Biochemist: Which surface of the target, L-ectoine synthase from Oceanobacillus iheyensis, does this 69-residue minibinder cover?

Target: MIVKSLEDIQGTEDHQKGETWESRRFVLNKDNVGFSLNDTIIKAGTESYFWYKNHIEAVYCIEGEGEVEKKDTGEVWQLKPGTMYLLNDNDKHYLRAKTQMRMVCVFNPALVGTETHDEDGVYPLLAE

Starting binder: GDENLAKMNDAQLAATFKALVARIEQAMADGHPLTEAGRVAMYDIIFNVKEHDIRDELYEKVREIKRQQ

The predicted pose of the binder on its target:
Amino acid sequence: MIVKSLEDIQGTEDHQKGETWESRRFVLNKDNVGFSLNDTIIKAGTESYFWYKNHIEAVYCIEGEGEVEKKDTGEVWQLKPGTMYLLNDNDKHYLRAKTQMRMVCVFNPALVGTETHDEDGVYPLLAE
Amino acid sequence: GDENLAKMNDAQLAATFKALVARIEQAMADGHPLTEAGRVAMYDIIFNVKEHDIRDELYEKVREIKRQQ
């Protein structure tokens, strides 16, 4: 049985920061449970392009407002507290934060904990 | 901000966006960089646009403005 708080993670390697996001990572590959779990903050007025080639991700919005757009179809859903989206087909997508957003993210298979959301590296100008 | 945007059609939203961009670009020419508030205001307008092609055009303009920084 493992119990962690945000205070336990603050200032450790399990707290990762990018230009437009912060990730507080509670469950990782090293815990050997098959999934990872993190609490992610996205800064207001930002757009990020993501493509998780090797993971399924479920994202549950707990604070803030924004939208997710499926890149291949242009289909858009509004995000607000209580909204979940599931990337079950390696979906290329945009995540846009109208306000600062806070989201709970689950990955399968688990993240190692050193990944950044710029995995493709080819979109540094989309760091909003 | 977005209190009246939800009532606008796409043509009104595009016009509102164009006016905001003109003010932002003028401010940048005057030495004032694009701010978080400016980005949020642009996104507030685009979030209400329904036509996909119009949304794509407006988001590409936001990316252009950010590249000028």
């Amino acid at each position: 049985m493992i119990v962690k708080s945000l205070e336990d993670i603050q200032g450790t390697e399990d707290h990762q920061k990018g230009e437009t996001w912060e990730s507080r990572r509670f469950v990782l590959n090293k815990d050997n449970v098959g999934f990872s779990l993190n609490d992610t903050i996205i800064k207001a007025g930002t757009e990020s392009y993501f493509w998780y080639k090797n993971h399924i991700e479920a994202v549950y919005c707990i604070e803030g407002e924004g939208e997710v757009e499926k890149k291949d179809t242009g289909e858009v859903w509004q995000l607000k507290p209580g909204t979940m989206y599931l990337l079950n087909d390696n979906d290329k997508h945009y995540l846009r934060a109208k306000t600062q957003m806070r989201m709970v993210c689950v990955f399968n298979p688990a993240l190692v904990g050193t990944e950044t959301h710029d995995e493709d590296g080819v979109y540094p100008l989309l760091a909003e | 901000g977005d209190e009246n945007l939800a009532k606008m059609n796409d043509a009104q939203l595009a016009a509102t966006f164009k006016a905001l961009v003109a003010r932002i670009e003028q401010a940048m020419a005057d030495g004032h960089p694009l701010t978080e508030a400016g980005r949020v205001a642009m996104y507030d307008i685009i979030f209400n646009v329904k036509e996909h092609d119009i949304r794509d055009e407006l988001y590409e303009k936001v990316r252009e403005i950010k590249r000028q920084q």

Structural biologist: A patch made mostly of strands. Binder helix 3 lies across the target's A44, G45, T46 and K98, while helix 4 meets its charged E47, E67, E69 and R96. These structures and all effects on binding are a model's predictions, presumably reasonable but not measured.

Biochemist: What do H52K and R63E do in helix 4?

Structural biologist: They give a poorer predicted binder. K52 keeps the contact with target G74 and adds a salt bridge to E69. However, R63 paired with target E47 and packed against Y94, whereas E63 puts like charges together at E47. That reversal probably outweighs the gain, though contacts along helix 3 also shift.

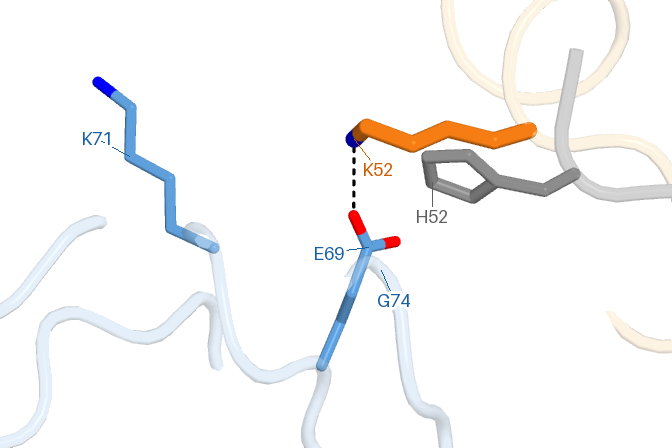
H52K near target E69, K71 and G74, with the old side chain gray, the new one orange and target residues blue. The close-ups each come from a single predicted structure, whose polar contacts are dashed; the discussion ignores those that don't recur across predictions.

Biochemist: What about V40W, Y43N, Y59D and R63Y?

Structural biologist: That variant is a far poorer predicted binder than the start, with no reliable placement on the target. Originally, V40 touches target A44, Y43 covers G45 and T46, and Y59 and R63 bond to E67 and E47. Both helices change, so I can't blame one substitution.

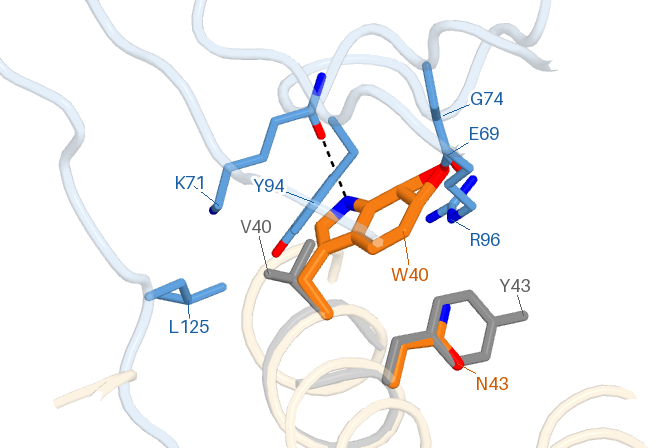
V40W and Y43N, with the old binder overlaid on the new pose, near target E69, Y94 and R96.

Biochemist: And D44E, F47R, R63N and R67L?

Structural biologist: Again a far poorer predicted binder, and its position is uncertain. F47 lay against target R96 and K98, where arginine might be repelled, and asparagine cannot replace R63's salt bridge. D44E at least keeps the charge that paired with target K98, while R67 had no steady contact.

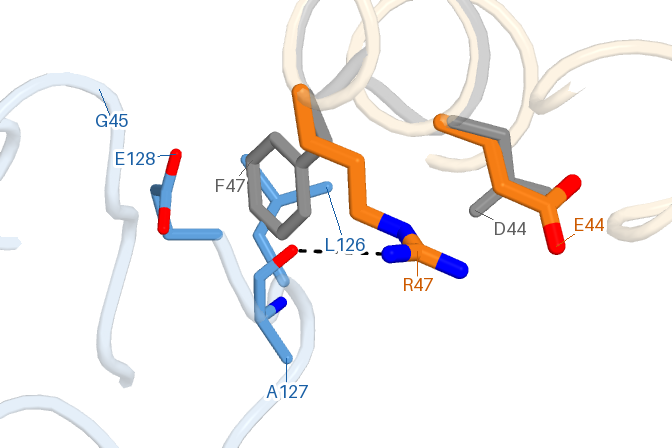
F47R and D44E, with the old binder overlaid on the new pose, near target G45, L126 and E128.

Biochemist: How does Y43F fare alone, in helix 3?

Structural biologist: It is a better predicted binder and becomes the best design so far. The ring still covers target G45 and T46, and now reaches E47, R96 and A97 too. Burying a hydroxyl is costly without a good partner, so removing it may let the ring settle closer.

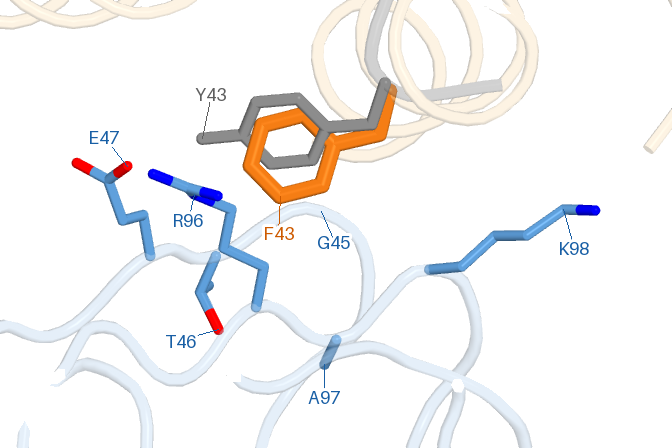
Y43F among target G45, T46, E47, R96 and A97.

Biochemist: Keeping F43, what happens with V40W?

Structural biologist: The result is a far poorer predicted binder. Valine fitted against target A44, but with tryptophan no dependable pose emerges. I infer that there is too little room beside that loop for so large a ring.

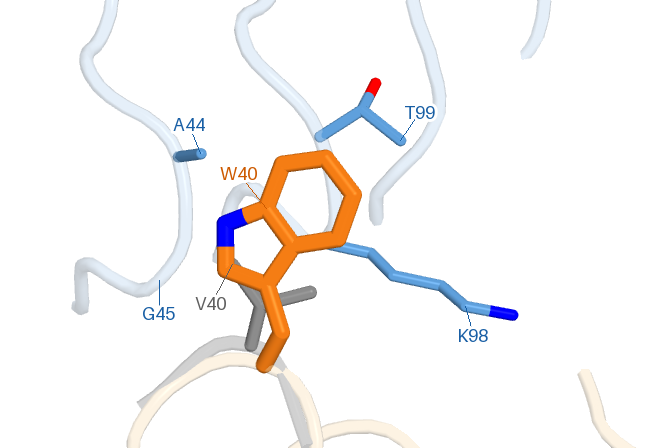
V40W beside target A44, G45, K98 and T99.

Biochemist: Suppose the F43 design takes V40L and R55L?

Structural biologist: It becomes a poorer predicted binder, and docks differently. V40's contact with target A44 and R55's salt bridge to E67 are gone; L40 only grazes target L125, and L55 rests on Y123. Losing the charge pair may release helix 4, but either substitution could contribute.

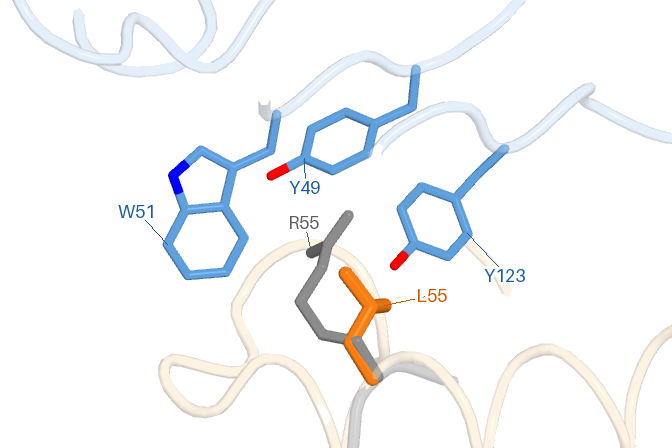
R55L, with the old binder overlaid on the new pose, near target Y49, W51 and Y123.

Biochemist: What of V40S, R55H, Y59K and R63F?

Structural biologist: A far poorer predicted binder than the F43 design, without a convincing pose. R55, Y59 and R63 all bonded to target glutamates, so replacing them together plausibly unfastens helix 4. Serine also offers target A44 less nonpolar surface than valine.

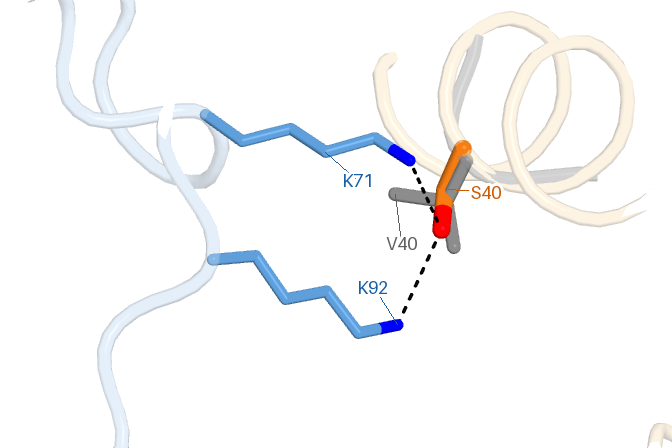
V40S, with the old binder overlaid on the new pose, near target K71 and K92.

Biochemist: And just R55L with Y59Q?

Structural biologist: That pair also makes a far poorer predicted binder, whose contacts can't be trusted. Both original residues bonded to target E67, and Y59 also leaned on R96. Leucine has no charge, and glutamine can hydrogen-bond but lacks the ring, which may explain the loss.

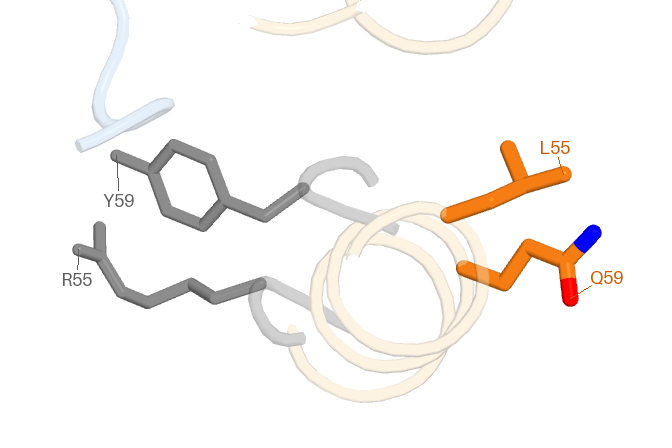
R55L and Y59Q, with the old binder overlaid on the new pose and no target residue close enough to draw.

Biochemist: How about V40N and Y59E?

Structural biologist: This is a far poorer predicted binder, with no settled placement. Asparagine makes the contact with target A44 polar, and glutamate puts a negative charge where tyrosine hydrogen-bonded to target E67. Repulsion is a reasonable suspect, though it isn't isolated here.

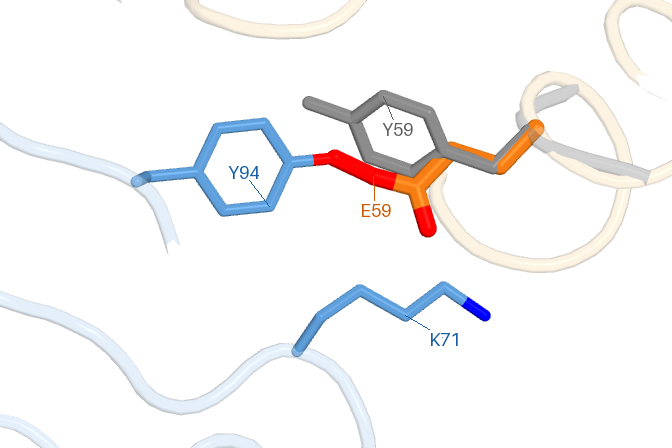
Y59E, with the old binder overlaid on the new pose, near target K71 and Y94.

Biochemist: What comes of E36Y, F43H, F47L and H52T?

Structural biologist: A far poorer predicted binder that can't be placed with confidence. E36 and H52 touched target A44 and G74 at opposite ends of the site, with both phenylalanines packed between them. Changing the two rings may weaken that central packing, but the ends could matter too.

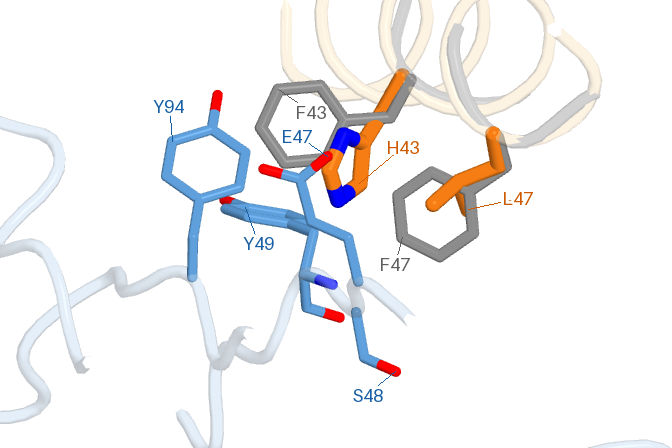
F43H and F47L, with the old binder overlaid on the new pose, near target E47, Y49 and Y94.

Biochemist: And E36I, F43D, F47D and R55K?

Structural biologist: Also a far poorer predicted binder, with an unresolved pose. Lysine preserves R55's charge, but short, charged aspartates replace rings that lay against target E47 and E67. Lost packing and repulsion could both be involved.

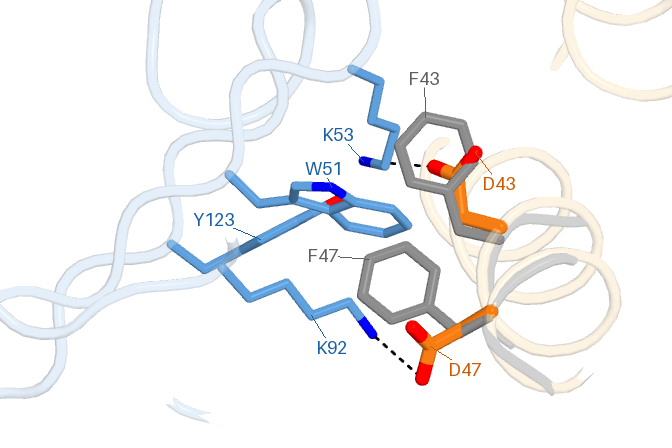
F43D and F47D, with the old binder overlaid on the new pose, near target W51, K53, K92 and Y123.

Biochemist: What about E36L, F43L, R55Y and Y59W?

Structural biologist: They yield a far poorer predicted binder, so Y43F alone remains the best design so far. The new contacts are uncertain. Tyrosine cannot reproduce R55's salt bridge to target E67, and L43 and W59 change the shapes that met R96. Hydrophobicity seems no substitute for fit and charge.

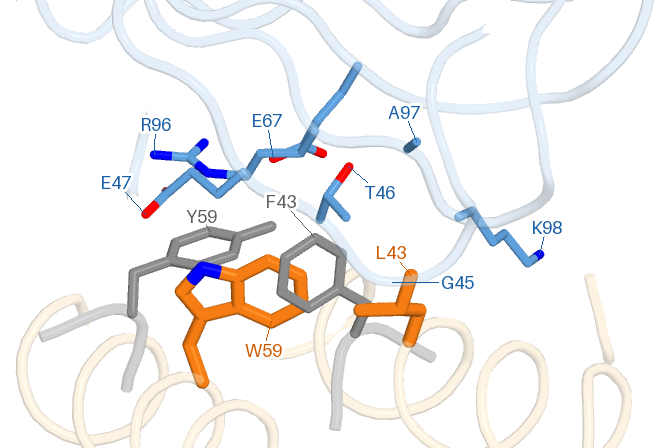
F43L and Y59W near target G45, E47, E67 and R96.

Biochemist: What do G1S, at the binder's N-terminus, and R39S, in helix 3, do?

Structural biologist: They make a slightly better predicted binder, and both carry forward. Position 1 has no steady target contact before or after. S39 still touches target G45 but loses arginine's hydrogen bond to its backbone. Binder K66 now bonds there, and R55 gains a salt bridge to target E69. Those gains may compensate, although neither serine directly explains the improvement.

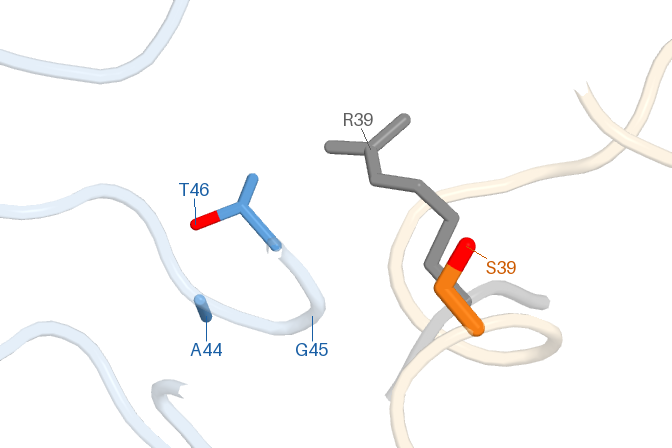
R39S beside target A44, G45 and T46.

Biochemist: From there, what about S39D and F47H?

Structural biologist: That variant is a far poorer predicted binder, lacking a credible pose. Aspartate brings a charge to where serine touched target G45, and histidine is more polar than the ring that lay on G66, E67, R96 and K98. Either might disrupt the packing.

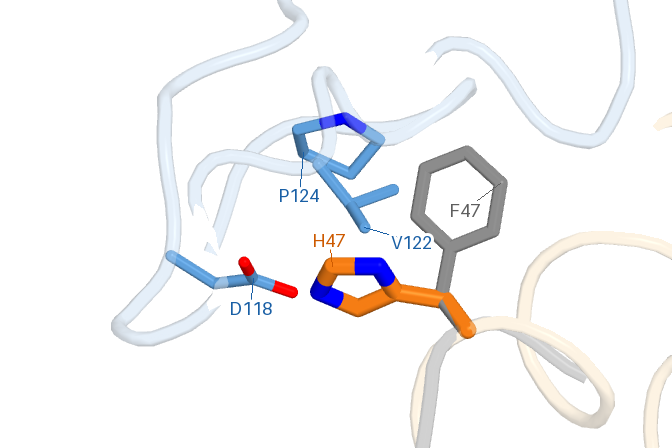
F47H, with the old binder overlaid on the new pose, near target D118, V122 and P124.

Biochemist: And A27E, S39R, D44S and F47M on the best design so far?

Structural biologist: Together they give a better predicted binder, and all are kept. R39 regains its hydrogen bond to the target's G45 backbone as binder K66 loses its own. M47 packs against target E67, R96 and K98, though no longer G66. S44 gives up the salt bridge to K98 and only brushes it, and position 27, in helix 2, still makes no steady contact. Flexible methionine may suit those long side chains, but no substitution can take the credit alone.

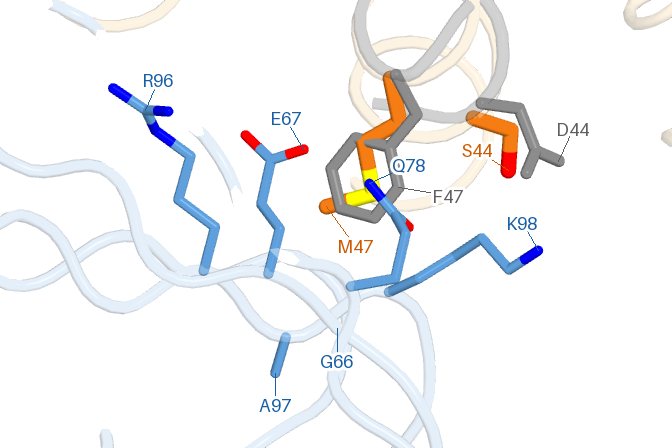
F47M and D44S near target G66, E67, R96 and K98.

Biochemist: Which design is best overall?

Structural biologist: That one, carrying G1S, A27E, Y43F, D44S and F47M. It is a far better predicted binder than the start, with moderate confidence in its modelled interface.

Its sequence: SDENLAKMNDAQLAATFKALVARIEQEMADGHPLTEAGRVAMFSIIMNVKEHDIRDELYEKVREIKRQQ

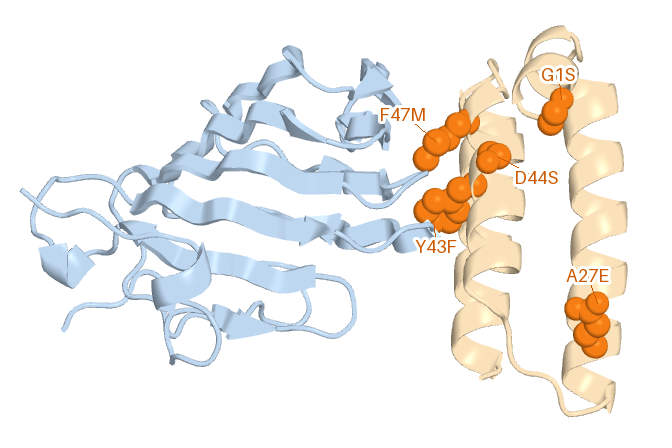
The final complex, with the target pale blue, the binder pale orange and side chains that differ from the start as orange spheres.

Biochemist: So what does this target want from a binder?

Structural biologist: On helix 3, the predictions favor close nonpolar packing: compact V40 against target A44, F43 over G45 through E47 and R96, and methionine or phenylalanine at 47 against E67, R96 and K98. Y43F is the only gain traced to a single substitution. Position 39 accepts arginine or serine, and D44's salt bridge appears dispensable in a design where binder D2 still pairs with target K98.

On helix 4, they favor partners for the target's glutamates: R55 for E67 and E69, Y59 for E67, and R63 for E47. They argue against tryptophan at binder position 40. Less certainly, since those substitutions come in groups, they also disfavor polar or charged replacements at 43 and 47, losing the charge at 55, and acidic side chains at 59 or 63.